Editing an antibody Fv against a Paraburkholderia OB-fold protein

The starting design was an antibody Fv modelled against an OB-fold nucleic acid binding domain-containing protein from Paraburkholderia, possibly a single domain of it. Its loops sat along a target helix and reached onto the neighbouring strands. All structures and binding outcomes here were computational estimates, and none was measured.

Target sequence: MIVLSSDEVVLRLEHIAREEGRHTFISGRLRVDAEYVGDMGQVYFRVNGVGALRNAVIRAIDEARLNQTMMV

Starting design: VH: EVQLVESGGGLVQPGGSLRLSCAASGFTFDSHTLNWVRQAPGKGLEWVANINAYNGKKYYVDSVRGRFTISRDNAKNSLYLQMNSLRAEDTAVYYCARREINDIFDYFYEKFYWGQGTLVTVSS VL: DIQMTQSPSTLSASVGDRVTITCRASQSILLDLAWYQQKPRKAPKLLIYKASSLQSGVPSRFSGSGSGTEFTLTISSLQPDDFATYYCQQYLTSPWTFGGGTKVEIK

Modelled complex:
């Protein structure tokens, strides 16, 4: 089974937000909101409601993946 | 149940105009980008245009830019394509289409919804 | 724009054959590739999304694989209902772009 790396997940989320204007990614207790702000041409992220830069989003996904594995 | 129903196709002479409609149901219309995709007889599929649900921005394939206008009416759950200055190469079945994205961490799921299409024939 | 190159353009096969169709993207599209089946005068029918996920109601003889820039659709044992034209589609970014199609014909 091929899965995306956490960086690839964030890249895909950026593409979806540009296409749809906004998108929410949820996995377990992790919520990532992405919003395309057209006046600046940027995608803004929130991790569980808190603004986050791209690398922080990647790190949050990595941590969620580890937590899901440990809970099994 | 998601449904997309196109209408407004027909026979029109070159240089003429036609307005296509796509009636949508079964989802929150105003939160999703909608697309027009066409297929000329005996040819492949070609994306035509979309309109962003959040910011209202419109995007077009180069061959229709300046001639076609996409729009949406969220109160009527309807997508429109106004086609002006029609050419023979615009002859196609026009489909309304939508991507639904459901992201679960390593197992994201997507669905595509297509209408049945409406035929536009541009001929003398 | 992301170009999709599909091969072969035409394929002759017999019932029971294993059929493989290839699609290449001009740049990485991650896993955002769909496969469609289309019969004459019909709308395209989604078979595979996310490169390898089988759409509900599609027979298990259909499978998809690949990631990044190279993708395949496989029909493990061709059936009479499978003679049709097949298209790949990238949907990572607008404009959505499609392969040129593969017509699967009876030998």
């Amino acid at each position: 089974m091929i899965v995306l790396s956490s960086d690839e997940v964030v890249l895909r989320l950026e593409h979806i937000a540009r296409e749809e204007g906004r998108h929410t990614f949820i996995s377990g207790r992790l919520r990532v909101d992405a919003e395309y702000v057209g006046d600046m041409g940027q995608v803004y992220f929130r991790v569980n409601g808190v603004g986050a830069l791209r690398n922080a989003v990647i790190r949050a996904i990595d941590e969620a993946r580890l937590n899901q594995t440990m809970m099994v | 149940e998601v449904q997309l129903v196109e209408s407004g196709g027909g026979l029109v002479q070159p240089g003429g105009s036609l307005r296509l409609s796509c009636a949508a149901s079964g989802f929150t219309f105003d939160s999703h980008t909608l697309n027009w995709v066409r297929q000329a007889p005996g040819k492949g599929l070609e994306w035509v245009a979309n309109i962003n649900a959040y910011n209202g921005k419109k995007y077009y394939v180069d061959s229709v830019r300046g001639r076609f206008t996409i729009s949406r009416d969220n109160a009527k759950n309807s997508l429109y394509l106004q086609m002006n200055s029609l050419r023979a190469e615009d002859t196609a079945v026009y489909y309304c289409a939508r991507r639904e994205i459901n992201d679960i961490f390593d197992y994201f799921y997507e669905k595509f919804y297509w209408g049945q299409g409406t035929l536009v024939t541009v001929s003398s | 724009d992301i170009q999709m190159t599909q091969s072969p353009s035409t394929l002759s096969a017999s019932v029971g054959d294993r059929v493989t169709i290839t699609c290449r993207a001009s740049q990485s599209i991650l896993l955002d590739l769909a496969w469609y089946q289309q019969k004459p005068r019909k709308a395209p029918k989604l078979l595979i999304y996310k490169a390898s996920s089988l759409q509900s109601g599609v027979p298990s003889r259909f499978s998809g694989s690949g990631s990044g820039t190279e993708f395949t659709l496989t029909i493990s044992s061709l059936q009479p209902d499978d003679f049709a034209t097949y298209y790949c589609q990238q949907y990572l970014t607008s404009p959505w772009t499609f392969g040129g199609g593969t017509k699967v014909e009876i030998k």

Residues are numbered sequentially along each chain, without an antibody numbering scheme. On the target helix, R12 formed salt bridges with heavy-chain D103, heavy-chain E110 and light-chain D32. Farther along, target E19 and E20 met heavy-chain T33 and N52. The long CDR-H3 loop laid heavy-chain I101 against target I16 and H23, and placed heavy-chain F105 between a strand and the C-terminal helix. Light-chain leucines covered the target's N-terminal stretch.

Each mutant was made from, and compared with, the best design so far, called the template.

Heavy-chain I101->Q, in CDR-H3, was predicted to be deleterious. The isoleucine had rested on target I16 and H23, and with glutamine the complex could not be placed reliably. A polar amide was probably a poor substitute for a compact, branched hydrocarbon on that patch.

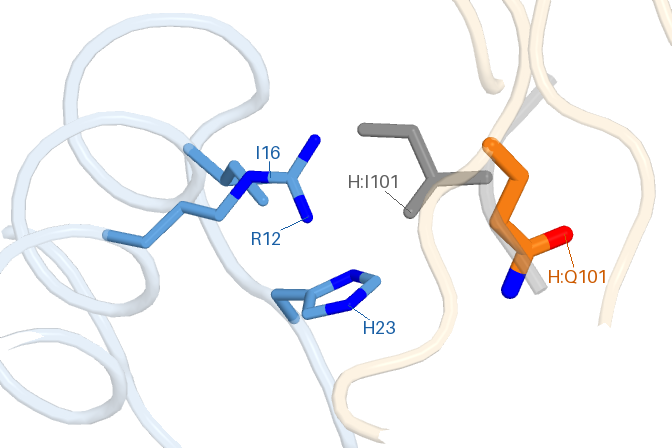
Heavy-chain I101->Q, with the old side chain in gray, the new one in orange, and target R12, I16 and H23 in blue. In every panel, a dashed line is a polar contact in that particular model; the text follows the consensus of the predictions, so the two can differ.

In CDR-H2, heavy-chain N52->R was predicted to be neutral. Asparagine had hydrogen-bonded to the backbone of target E19 and leaned on E20. Arginine instead bonded to the backbone of target R18 and formed a salt bridge with E19. Meanwhile, heavy-chain F105 lost touch with target F25, I61 and R65, which may have cancelled any gain from the new charge pair.

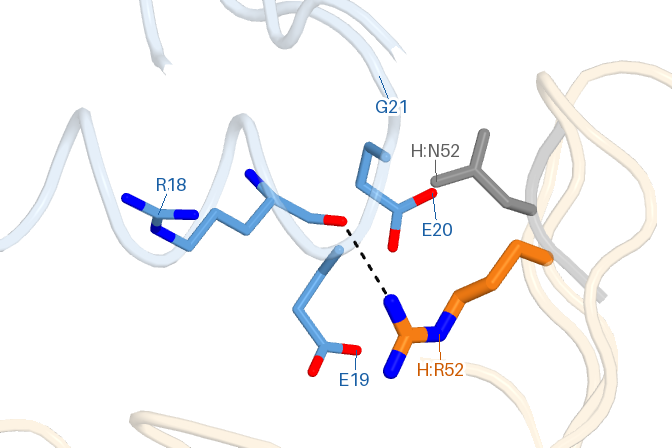
Heavy-chain N52->R beside target R18, E19, E20 and G21.

The prediction for heavy-chain F108->Y, in CDR-H3, was also neutral. Either ring lay against target R12, although light-chain D32 no longer packed against that arginine in the mutant. The added hydroxyl found no partner on the target and seemed to offer little.

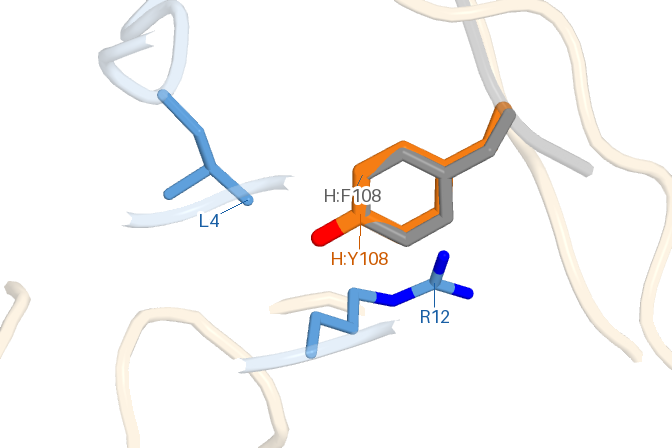
Heavy-chain F108->Y with target L4 and R12.

Heavy-chain F105->Y, in the same loop, was predicted to make no real difference. Phenylalanine had nestled among target F25, S27, I61, A64, R65 and Q68. Tyrosine kept only the contact with S27, but its backbone hydrogen-bonded to that of target I26. The loop apparently had another, comparably good way to sit with an aromatic ring here.

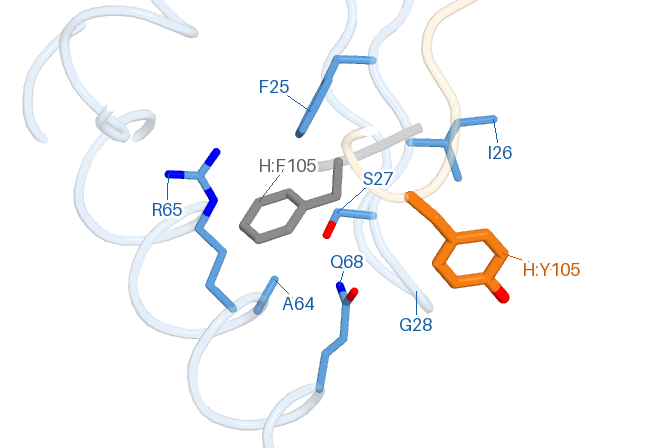
Heavy-chain F105->Y among target F25 to G28, A64, R65 and Q68.

The CDR-H1 edit heavy-chain T33->N was predicted to be deleterious. Threonine had made hydrogen bonds to the backbone of target E19 and to E20, whereas the mutant had no dependable binding pose. Asparagine can form hydrogen bonds too, so threonine's particular reach and shape probably mattered more than polarity alone.

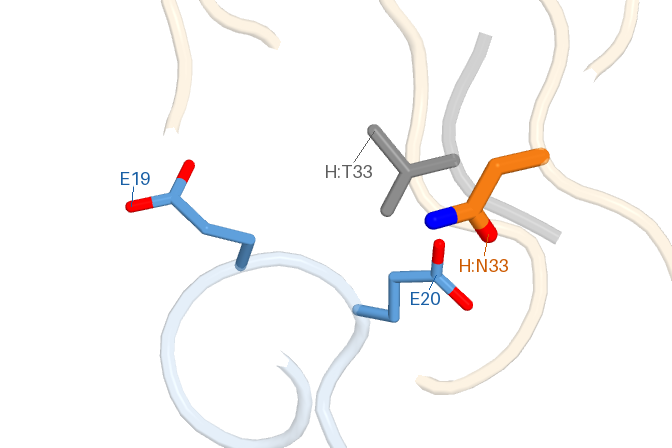
Heavy-chain T33->N with target E19 and E20.

Heavy-chain F108->Q came out neutral in the prediction. Glutamine gave up the ring's contact with target R12 and found no lasting replacement, and heavy-chain F105 slipped off target I61. This template tolerated those losses, for reasons the contacts did not reveal.

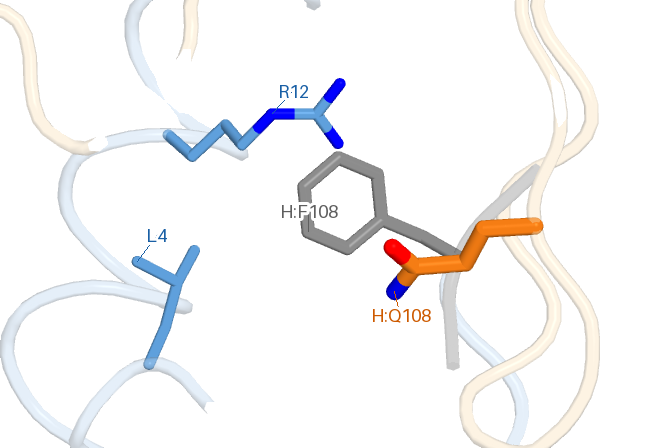
Heavy-chain F108->Q near target L4 and R12.

For heavy-chain T33->S, the predicted effect was deleterious. Serine retained a hydroxyl, yet no trustworthy arrangement replaced the one at target E19 and E20. The missing methyl group may have helped to orient the hydroxyl or to fill the space beside it.

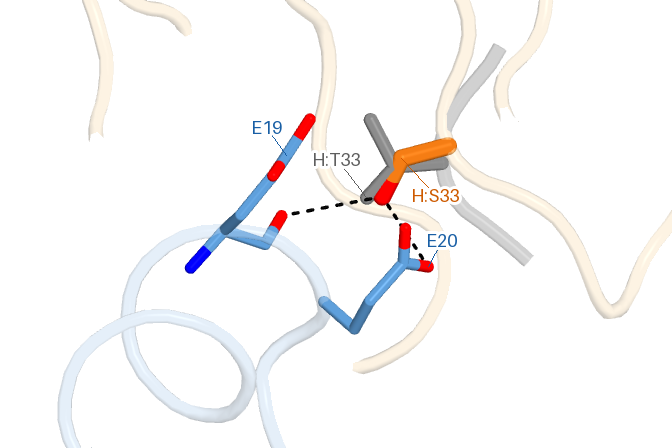
Heavy-chain T33->S alongside target E19 and E20.

Heavy-chain R99->L, near the base of CDR-H3, was predicted to be deleterious. Arginine had only grazed target I16, so its direct contacts did not explain why the mutant's placement became uncertain. Its positive charge may have suited the acidic end of the target helix, or it may have supported the loop's shape.

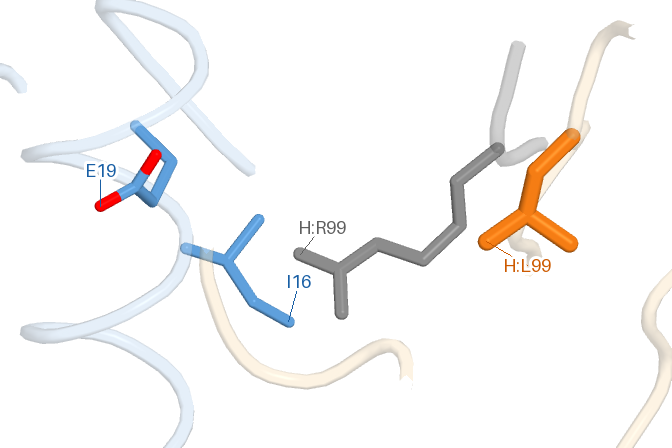
Heavy-chain R99->L with target I16 and E19.

A deleterious outcome was predicted for heavy-chain I101->F. No convincing pose emerged once the isoleucine against target I16 and H23 became a ring. Since glutamine had also fared poorly, this spot appeared to need the right shape as well as a nonpolar surface.

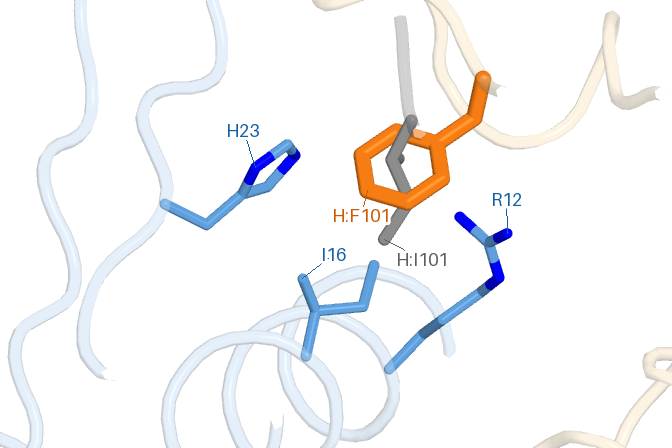
Heavy-chain I101->F beside target R12, I16 and H23.

Heavy-chain T33->Y was predicted to be strongly deleterious. Like asparagine and serine, tyrosine left the binding geometry unresolved. The larger penalty suggested that a bulky ring was especially hard to fit where threonine had approached target E19 and E20 so closely.

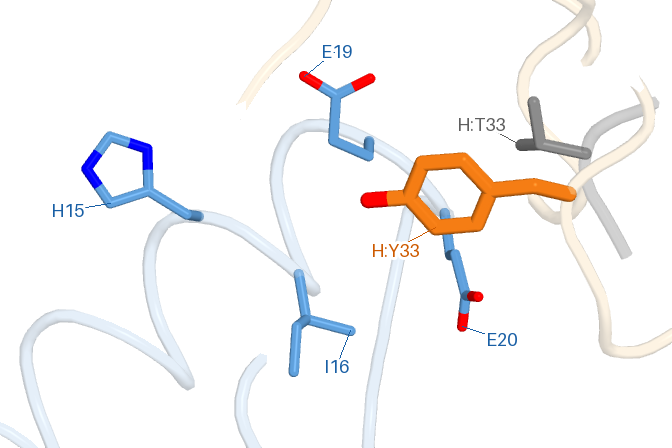
Heavy-chain T33->Y with target H15, I16, E19 and E20.

Light-chain L92->F, in CDR-L3, was predicted to be beneficial, and this mutant became the template. Leucine had touched target H15, while phenylalanine spanned both L11 and H15, a helical turn apart. Light-chain T93 gained a hydrogen bond to target H15, and heavy-chain R99 gained a salt bridge with target E19. In exchange, light-chain L30 let go of target L11 and R12, and heavy-chain T33 traded a hydrogen bond to target E20 for packing. The broader ring probably covered this face of the helix better and helped the surrounding loops settle.

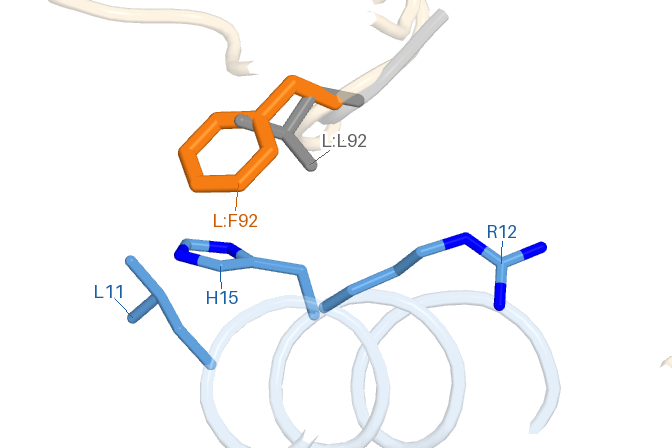
Light-chain L92->F with target L11, R12 and H15.

On the new template, heavy-chain F105->N was predicted to be strongly deleterious. Phenylalanine had been lying against target S27 and I61. Asparagine replaced that packing with hydrogen bonds to the backbone of target I26 and G28, and light-chain S94 gained one to target E19. Tyrosine had made the same backbone bond to I26 without penalty on the earlier template, so loss of the large aromatic surface was the likely cost.

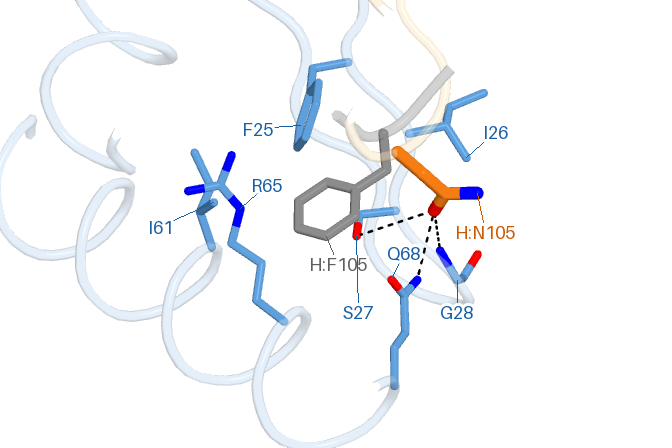
Heavy-chain F105->N among target F25 to G28, I61, R65 and Q68.

Next door in CDR-H3, heavy-chain I104->K was predicted to be neutral. Isoleucine had merely brushed target I26, and lysine made similarly faint contact with F25 and I26. With so little of the side chain engaged, a charge was presumably easy to accommodate.

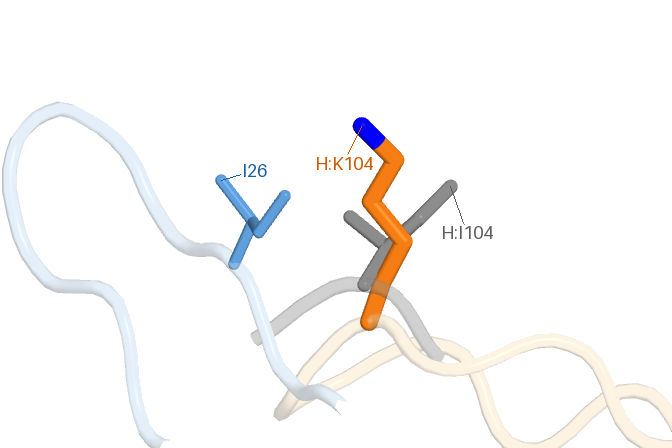
Heavy-chain I104->K near target I26.

The prediction for light-chain L30->F, in CDR-L1, was strongly deleterious. Leucine had fitted against target L4 and E8 in this template, and the mutant could not be positioned with any certainty. The same substitution had helped at light-chain position 92, but here there may have been no room for a rigid ring.

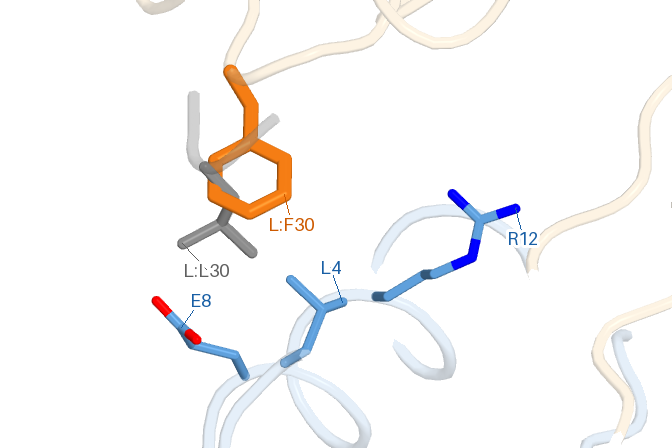
Light-chain L30->F beside target L4, E8 and R12.

Heavy-chain F108->L was predicted to be deleterious. The ring had been touching target L4 as well as R12, and leucine held on to neither, though light-chain D32 gained packing against target R12. Glutamine had lost contact here without penalty, but that was before light-chain L92->F. The ring may have mattered more once it also reached target L4, although the change of template left this uncertain.

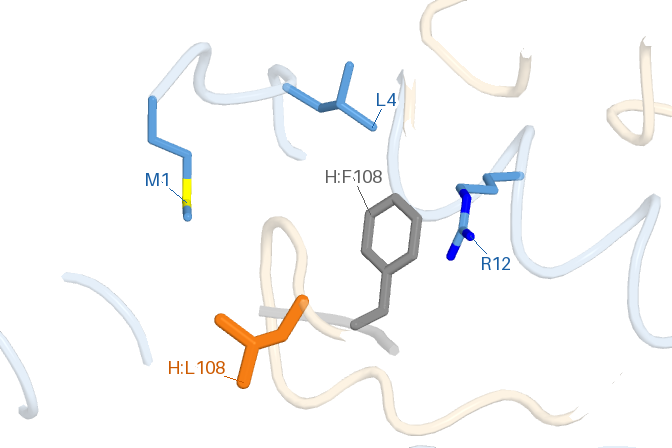
Heavy-chain F108->L with target M1, L4 and R12.

For heavy-chain D103->Q, in CDR-H3, the predicted effect was beneficial, and the edit joined light-chain L92->F in the template. Glutamine gave up aspartate's salt bridge with target R12 but kept the hydrogen bond to H23 and the packing against F25. Elsewhere, heavy-chain T33, F105 and D106 gained packing against target E19, A64 and R65, respectively, while light-chain L31 lost target L4. An uncharged amide is generally easier to bury than a carboxylate, which may have suited the spot beside target F25, especially as R12 had other acidic partners.

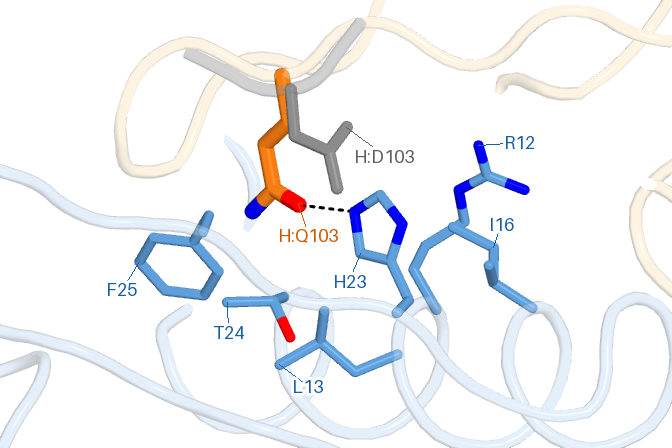
Heavy-chain D103->Q with target R12, L13, I16, H23, T24 and F25.

Heavy-chain N55->S, in CDR-H2, was predicted to be strongly deleterious. Asparagine had only skimmed target Y36, and serine made no consistent contact. The larger changes lay elsewhere: heavy-chain T33 lost its hydrogen bond to the backbone of target E19 and its packing against E19 and E20. Target E20 instead picked up a hydrogen bond from heavy-chain T33, packing from heavy-chain N52 and a salt bridge from heavy-chain R99. The asparagine may therefore have acted indirectly, keeping these loops aligned on the end of the helix.

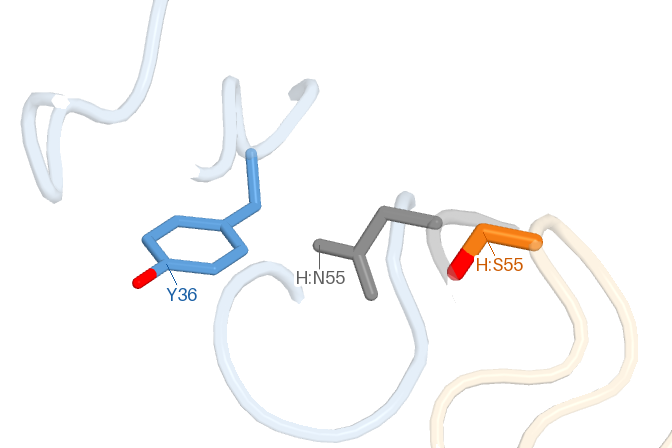
Heavy-chain N55->S near target Y36.

Heavy-chain T33->A was predicted to be deleterious. Alanine kept the backbone hydrogen bond and packing with target E20 but lost threonine's hold on E19. Heavy-chain N52 also lost its bond to the backbone of target E19, heavy-chain Q103 its bond to target H23, and heavy-chain F105 its contact with target F25. New contacts with target E20 and Y36 apparently did not compensate. As with the other replacements here, the result suggested a need for both threonine's hydroxyl and its small, branched shape.

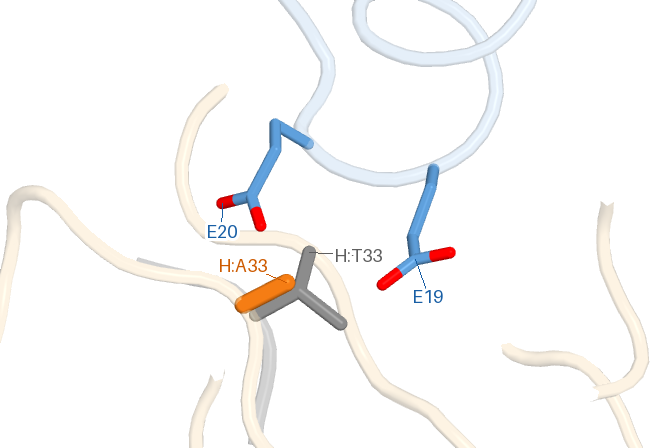
Heavy-chain T33->A with target E19 and E20.

The best design overall carried light-chain L92->F/heavy-chain D103->Q. Together these edits were predicted to be strongly beneficial relative to the start, with moderate confidence in the modelled interface.

Final design: VH: EVQLVESGGGLVQPGGSLRLSCAASGFTFDSHTLNWVRQAPGKGLEWVANINAYNGKKYYVDSVRGRFTISRDNAKNSLYLQMNSLRAEDTAVYYCARREINQIFDYFYEKFYWGQGTLVTVSS VL: DIQMTQSPSTLSASVGDRVTITCRASQSILLDLAWYQQKPRKAPKLLIYKASSLQSGVPSRFSGSGSGTEFTLTISSLQPDDFATYYCQQYFTSPWTFGGGTKVEIK

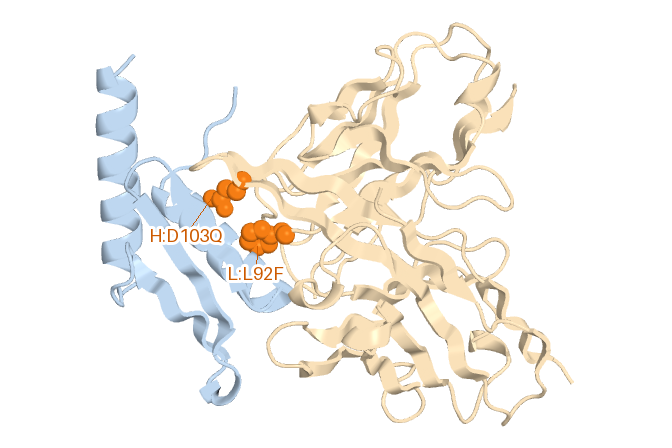
The whole final complex, with the target in pale blue, the binder in pale orange, and light-chain F92 and heavy-chain Q103 as orange spheres.

The predictions favored a binder that covered the target helix with well-fitted nonpolar side chains and met its charges with polar ones. That meant an aromatic ring at light-chain 92 over target L11 and H15, leucine at light-chain 30 beside target E8, and isoleucine at heavy-chain 101 against target I16 and H23. Heavy-chain F108, though replaceable at first, ended up against target L4, V9, R12, L13 and I16. Acidic heavy-chain E110 and light-chain D32 paired with target R12, while the end of the helix at E19 and E20 favored threonine at heavy-chain 33 and arginine at heavy-chain 99.

Beyond the helix, the predictions preferred neutral glutamine to aspartate at heavy-chain 103, next to target H23 and F25, and an aromatic side chain at heavy-chain 105. They disfavored rings at heavy-chain 33, heavy-chain 101 and light-chain 30, and polar amides in place of the packing residues at heavy-chain 101 and 105. They also cautioned against treating a lightly touching residue as free to change: heavy-chain I104 accepted lysine, but heavy-chain N55 and R99 were better kept.